Designing a minibinder against Erysipelothrix glutaredoxin

This site on glutaredoxin from Erysipelothrix poses a mixed chemical problem. Hydrophobic side chains from a helix and a neighboring loop lie beside charged residues and exposed backbone groups, and a binder has to cover greasy surface without stranding polar atoms away from water. All structures and binding outcomes here are computed predictions, not measurements.

Target sequence: MTKIMMLTQDNCPKCMALKNYLELGLRNKYAEHIEVVKREDDPERFKSIALEHGIMATPVLIGGGEVLVDTNPSKVNAFFEKII

Starting binder, 74 residues: GDDDDEDYTEVDAANLKAFLDIYMEELEKMKKSGGSSPAKIKRIKKQIKKAAKMYAKAQGNNLELFEKYMKKID

A model of the two together, with the target as the first chain:
Amino acid sequence: MTKIMMLTQDNCPKCMALKNYLELGLRNKYAEHIEVVKREDDPERFKSIALEHGIMATPVLIGGGEVLVDTNPSKVNAFFEKII
Amino acid sequence: GDDDDEDYTEVDAANLKAFLDIYMEELEKMKKSGGSSPAKIKRIKKQIKKAAKMYAKAQGNNLELFEKYMKKID
């Protein structure tokens, strides 16, 4: 099963907006494909992924050899449709 | 709670600062070890420069802040 990493953190309105879109807008269609990596829960793994991919903002979706930084609904849909 | 816009703006700046802290910490680790490859050091400095530029822009185009980061990684 193809996995997409979602880098996230607390006190992050865009992170909450993406979470809400995935859960409510897409009705958890891709939930089993998503691995959430939260800075406060797993700081070492978060740091390792951020360093590897040059991440400079949250949220991001990482998978299929791509990184999606602008996580608006249209781009999120296209990202999952391409990879899943 | 409909005051999210103020929180969003502050979180964006803190978001960039968090990544700057990660990259600066990694550079300090490399300096302290004394054995890090030049390629790794160059890569992390490039990321710090990009992140510091974005952070300074978010802080009202604070050029002094950007120059502080550039001086520290020099």
């Amino acid at each position: 099963m193809t996995k997409i990493m979602m880098l996230t953190q607390d006190n992050c309105p865009k992170c909450m907006a993406l979470k809400n879109y995935l859960e409510l807008g897409l009705r958890n269609k891709y939930a089993e494909h998503i691995e959430v990596v939260k800075r406060e829960d797993d700081p070492e793994r978060f740091k390792s992924i951020a360093l590897e991919h040059g991440i400079m903002a949250t949220p991001v979706l990482i998978g299929g050899g791509e990184v999606l930084v602008d996580t608006n609904p249209s781009k999120v849909n296209a990202f999952f449709e391409k990879i899943i | 709670g409909d005051d999210d816009d103020e929180d969003y703006t502050e979180v964006d700046a803190a978001n960039l600062k968090a990544f700057l802290d990660i990259y600066m910490e990694e550079l300090e680790k490399m300096k302290k070890s004394g054995g890090s490859s030049p390629a790794k050091i160059k890569r992390i400095k490039k990321q710090i420069k990009k992140a510091a530029k974005m952070y300074a822009k978010a802080q009202g185009n604070n050029l002094e802040l950007f120059e502080k980061y550039m001086k520290k990684i020099d």

In the starting model, the binder's first helix sets F19, I22 and Y23 against the hydrophobic patch. On the same helix, N15 hydrogen bonds to target Q9 and T58, E25 forms a salt bridge with target K47, and E26 rests on target L51. The second helix brings K50, A51 and M54 against target M56. Each step starts from the best design so far and is compared with it.

Step 1 is V11L+F19Y+R43K, which is predicted to reduce affinity greatly. Binder V11 and R43 have no steady target contact, whereas F19 sits among target F46, A50, I55, M56, A57 and T58. Tyrosine adds a hydroxyl that may be costly to bury there, though the variant has no reliable pose to inspect. The changes are dropped.

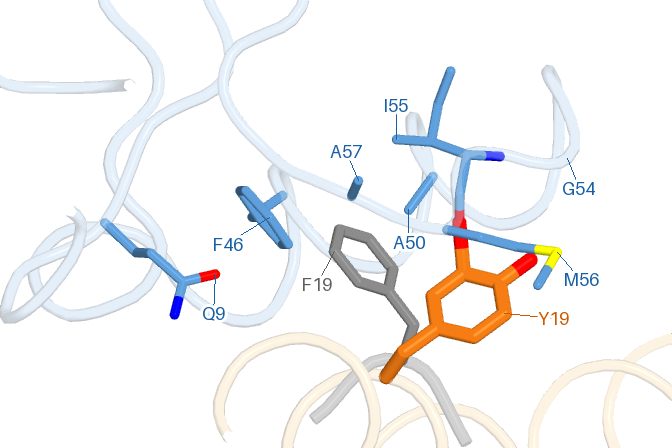
Binder F19Y is shown near target F46, A50, I55 and M56, with the old side chain gray, the new one orange and target residues blue. The close-ups each come from a single predicted structure, whose polar contacts are dashed; only those that persist from model to model count as bonds in the text.

With Y8F+F19H+K50R in place in step 2, the binder is expected to underperform the starting design, which stays. Loop residue Y8 has no steady partner, but binder F19 and K50 both touch target M56. Histidine is smaller and more polar than phenylalanine and may suit the patch poorly, but three changes and an uncertain pose leave the cause open.

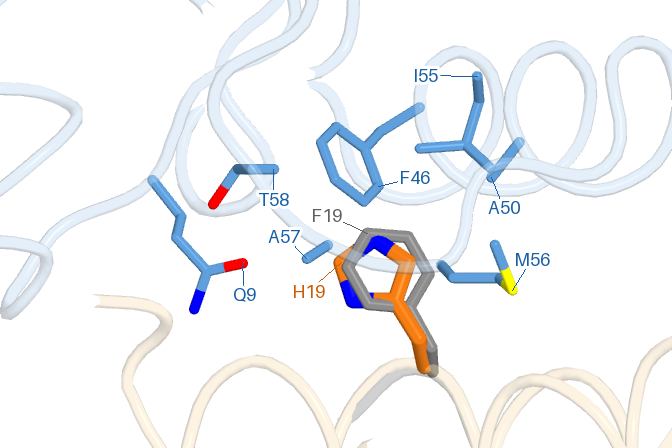
Binder F19H is shown with target F46, I55, M56 and A57.

Given K49R in step 3, the model expects essentially unaltered binding. This position on the binder's second helix keeps its positive charge and makes no steady target contact with either side chain. The change is not kept.

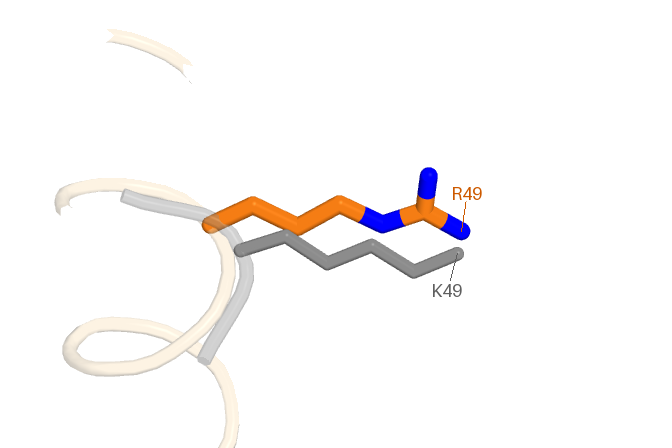
Binder K49R is shown, with no target residue close enough to draw.

Step 4, A51L, is predicted to enhance affinity greatly. Both side chains at this second-helix position touch target M56, but leucine offers more hydrocarbon and probably fits more snugly against the flexible methionine. Elsewhere, binder A18 comes to rest on target R39, while binder M54 loses its contact with target M56. A51L is carried forward.

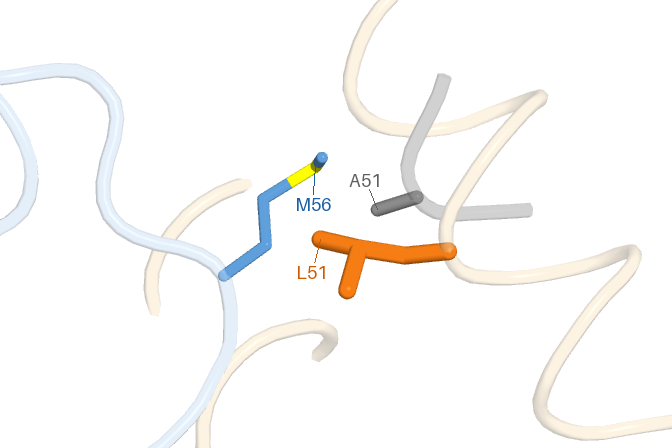
Binder A51L is shown beside target M56.

Step 5 adds T9S+N62E, and the binder is predicted to fall short of the best design so far. Both positions lie in binder loops, with no steady target contact before or after. Binder Y23 gains a contact with target G54, so the contacts do not explain the loss. Neither change is kept.

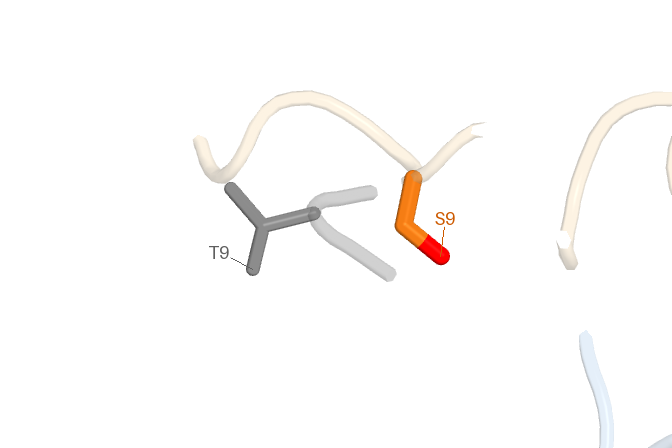
Binder T9S is shown with the old binder laid onto the new pose and no target residue close enough to draw.

For Y23L+Q47S+K50V in step 6, the model expects sharply diminished binding. Binder Y23 normally leans on target L51 and hydrogen bonds to the backbone of target A50 and I55, bonds that a leucine side chain cannot make. On the second helix, Q47 only grazes target G54 and M56, and K50 lies against that methionine. Losing the bonds or shortening these side chains could be responsible, but no dependable pose emerges, and the set is discarded.

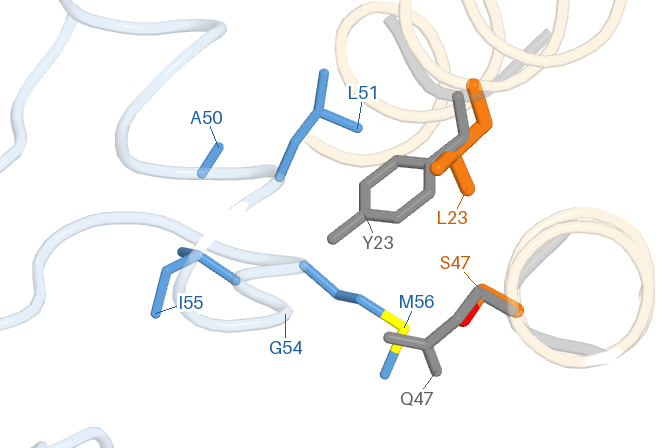
Binder Y23L and Q47S are laid onto the earlier design's pose, near target A50, L51, G54, I55 and M56.

Step 7, Y23N+E25S+L51F, is predicted to lower affinity by a wide margin. In the binder, it removes the ring at 23, gives up the charge that pairs with target K47, and puts a rigid ring where leucine meets target M56. Any of these could hurt, and the variant cannot be placed with confidence. The A51L design stays.

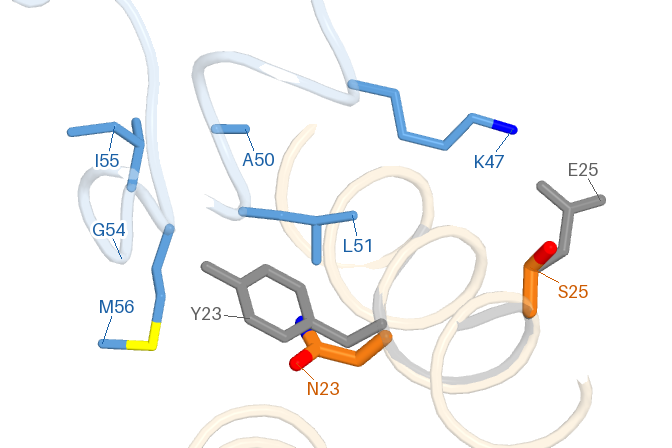
Binder Y23N and E25S are laid onto the earlier design's pose, near target K47, A50, L51 and I55.

Carrying E10T+A18E+F19W in step 8, the binder is expected to do far worse than the best design so far. Yet its first helix gains contacts: T10 hydrogen bonds to target K14, and E18 forms a salt bridge with target R39. Binder Q47 also bonds to the backbone of target G54. Meanwhile, W19 trades target T58 for A50, and binder I22 loses target F46. The bulky indole may disturb packing in a way that added polar contacts cannot repay. All three changes are dropped.

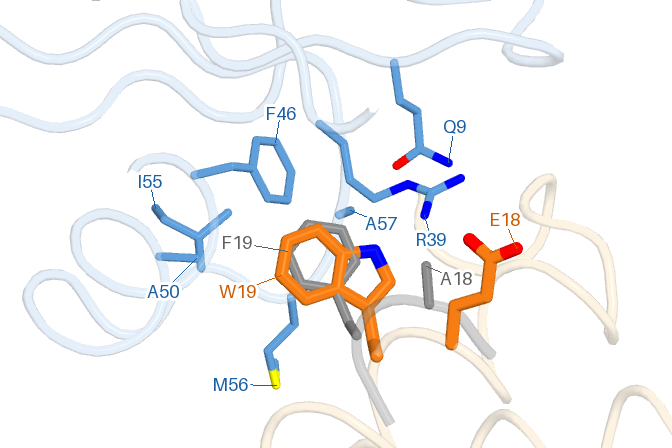
Binder F19W and A18E are shown with target R39, F46, A50 and M56.

Given F19Y+L51A in step 9, the model expects much weaker binding, and the pair is not kept. Returning binder position 51 to alanine undoes the earlier gain beside target M56 and leaves the starting sequence with only F19Y. The start has a defined pose and this variant does not, which suggests that the hydroxyl is a liability in its own right.

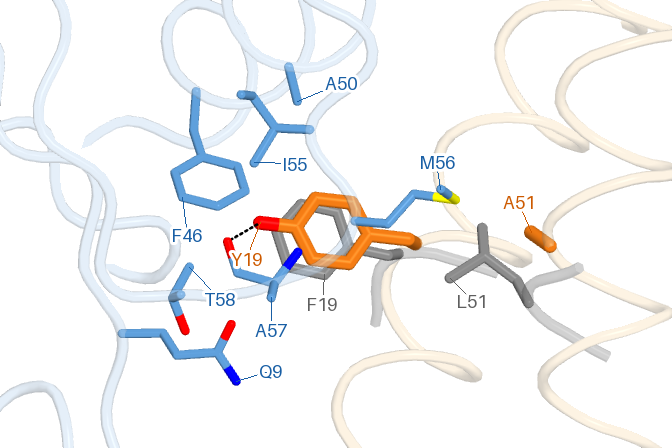
Binder F19Y and L51A are shown with target F46, I55, M56 and T58.

Step 10, Y23W+Q47K, is predicted to raise affinity. Binder W23 keeps the contact with target L51 and the hydrogen bond to the I55 backbone, loses the bond to A50, and reaches G54. An indole combines a broad face with an NH donor, which plausibly suits this border between greasy side chains and backbone. Binder K47 lies against target M56, which glutamine only brushes. Binder D12 also meets target N11, and N15 gains hydrogen bonds to target R39 and the D10 backbone. Both changes are carried forward, and the credit cannot be split.

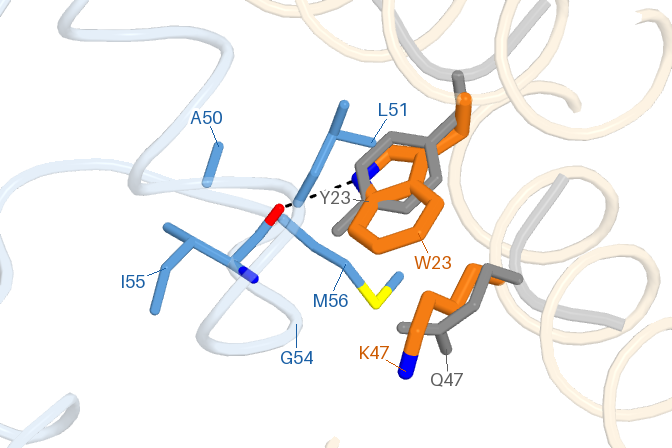
Binder Y23W and Q47K are shown with target L51, G54, I55 and M56.

With F19T+I22W+K47L in step 11, the binder is expected to trail the new best design badly. Threonine is small and polar for the space that binder F19 fills, and tryptophan may crowd the spot where I22 meets target F46, K47 and L51. The lysine beside target M56 is replaced too. Without a trustworthy pose these remain guesses, and the set is dropped.

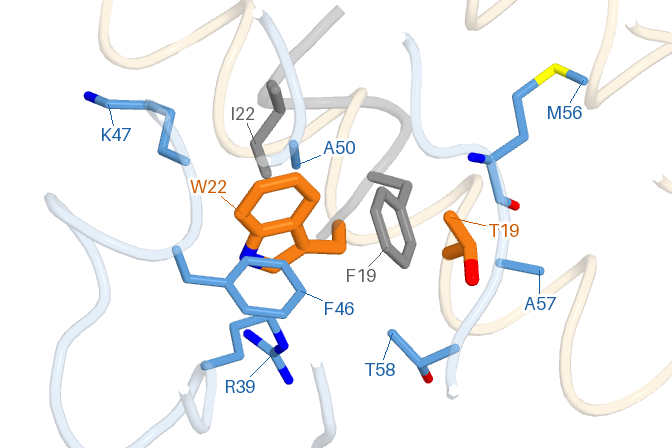
Binder F19T and I22W are shown with target F46, K47, A50 and M56.

For N15E alone in step 12, the model expects greatly diminished binding. Binder N15 touches target Q9 and hydrogen bonds to R39 and the backbone of D10 and N11. Glutamate still touches Q9 but bonds to target T58 instead. Asparagine can both donate and accept hydrogen bonds, while the longer, charged glutamate only accepts, so it probably cannot serve the same partners. N15 stays.

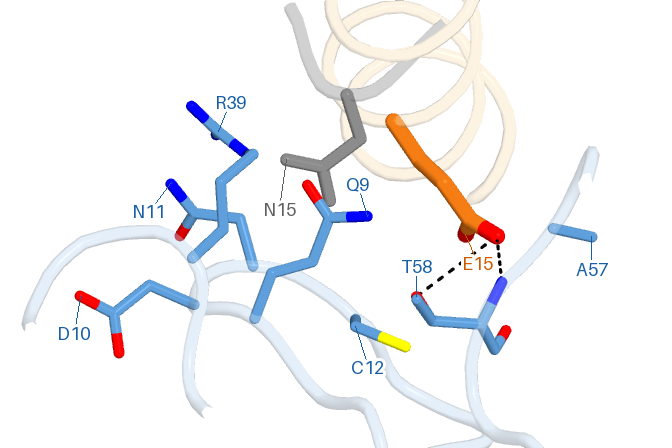
Binder N15E is shown with target Q9, D10, N11, R39 and T58.

Step 13, E6S+F19L+K47I, is predicted to be roughly neutral for affinity. Binder L19 holds target F46, M56 and A57 while losing I55 and T58, and binder I47 still touches M56. Loop position 6 has no steady contact, and binder D12 leaves target N11. Leucine seems tolerable at 19 in this combination, perhaps because it is nonpolar and of moderate size. The changes are not adopted.

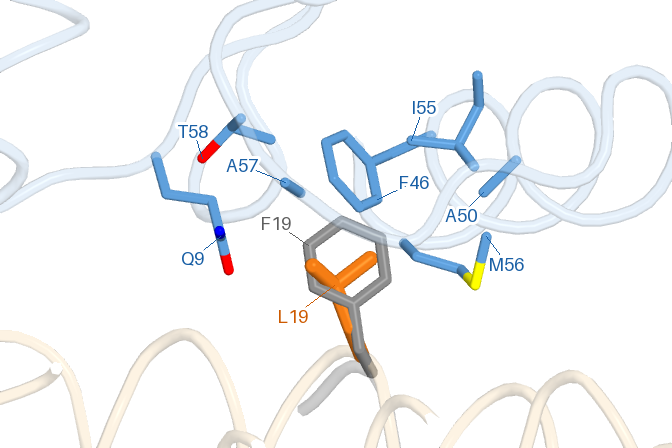
Binder F19L is shown with target F46, I55, M56, A57 and T58.

With E6Y+I22V+K50L in step 14, the binder is predicted to underperform the best design so far. Binder V22 keeps target K47 and L51 but no longer reaches F46, while L50 still meets target M56 and Y6 has no steady partner. Binder N15 shifts its bonding from the target D10 backbone toward Q9 and T58, and D12 loses target N11. The shorter valine is a plausible cause, though it is not isolated. The set is discarded.

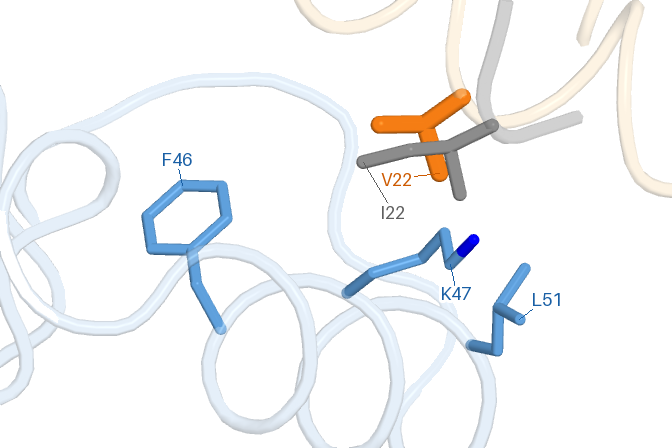
Binder I22V is shown with target F46, K47 and L51.

Given E6T+K46R+M54R in step 15, the model expects improved binding. Binder positions 6 and 46 make no steady target contact either way. On the second helix, R54 just brushes target M56 and A57, where methionine has no steady hold. Binder K47 also gains target G54, while D12 loses target N11. These small shifts do not clearly explain the gain. All three changes are carried forward.

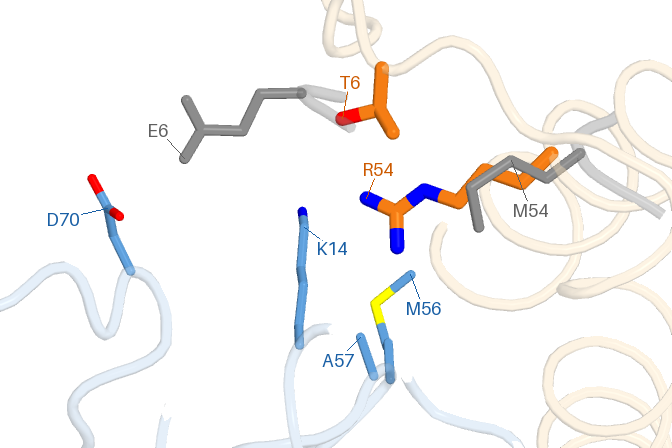
Binder M54R and E6T are shown with target K14, M56, A57 and D70.

Step 16, R54K, is predicted to reduce affinity. Lysine keeps the charge but loses the light contact with target M56 and A57. This suggests that arginine's reach or its flat guanidinium group matters, and that M54R contributes to the preceding gain. R54 stays.

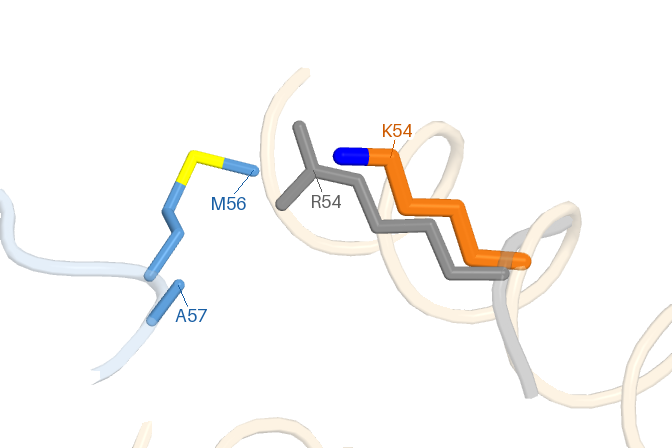
Binder R54K is shown with target M56 and A57.

The best design overall is the one from step 15, carrying E6T+Y23W+K46R+Q47K+A51L+M54R. It has a confidently modelled interface and is predicted to bind far better than the start.

Final sequence: GDDDDTDYTEVDAANLKAFLDIWMEELEKMKKSGGSSPAKIKRIKRKIKKLAKRYAKAQGNNLELFEKYMKKID

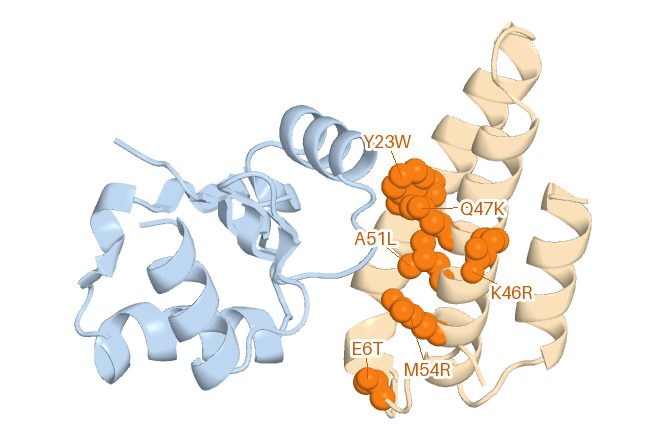
The final complex is shown with the target pale blue, the binder pale orange and the side chains that differ from the start as orange spheres.

The predictions favor a binder whose first helix covers the hydrophobic patch with well-sized nonpolar side chains: phenylalanine at 19, with leucine a possible substitute, and isoleucine at 22 to reach target F46. Position 23 does best with an aromatic that can also donate a hydrogen bond to the target I55 backbone, with tryptophan favored when paired with lysine at 47. On the second helix, leucine at 51 against target M56 is the clearest single gain, with binder K47 and K50 flanking that methionine and arginine preferred to lysine at 54. At the polar edges, the predictions favor asparagine at 15, and the best design retains the salt bridge from E25 to target K47. They argue against glutamate at 15 and tyrosine at 19 and, less directly, against other polar or oversized residues at 19, resizing position 22, or removing the ring at 23.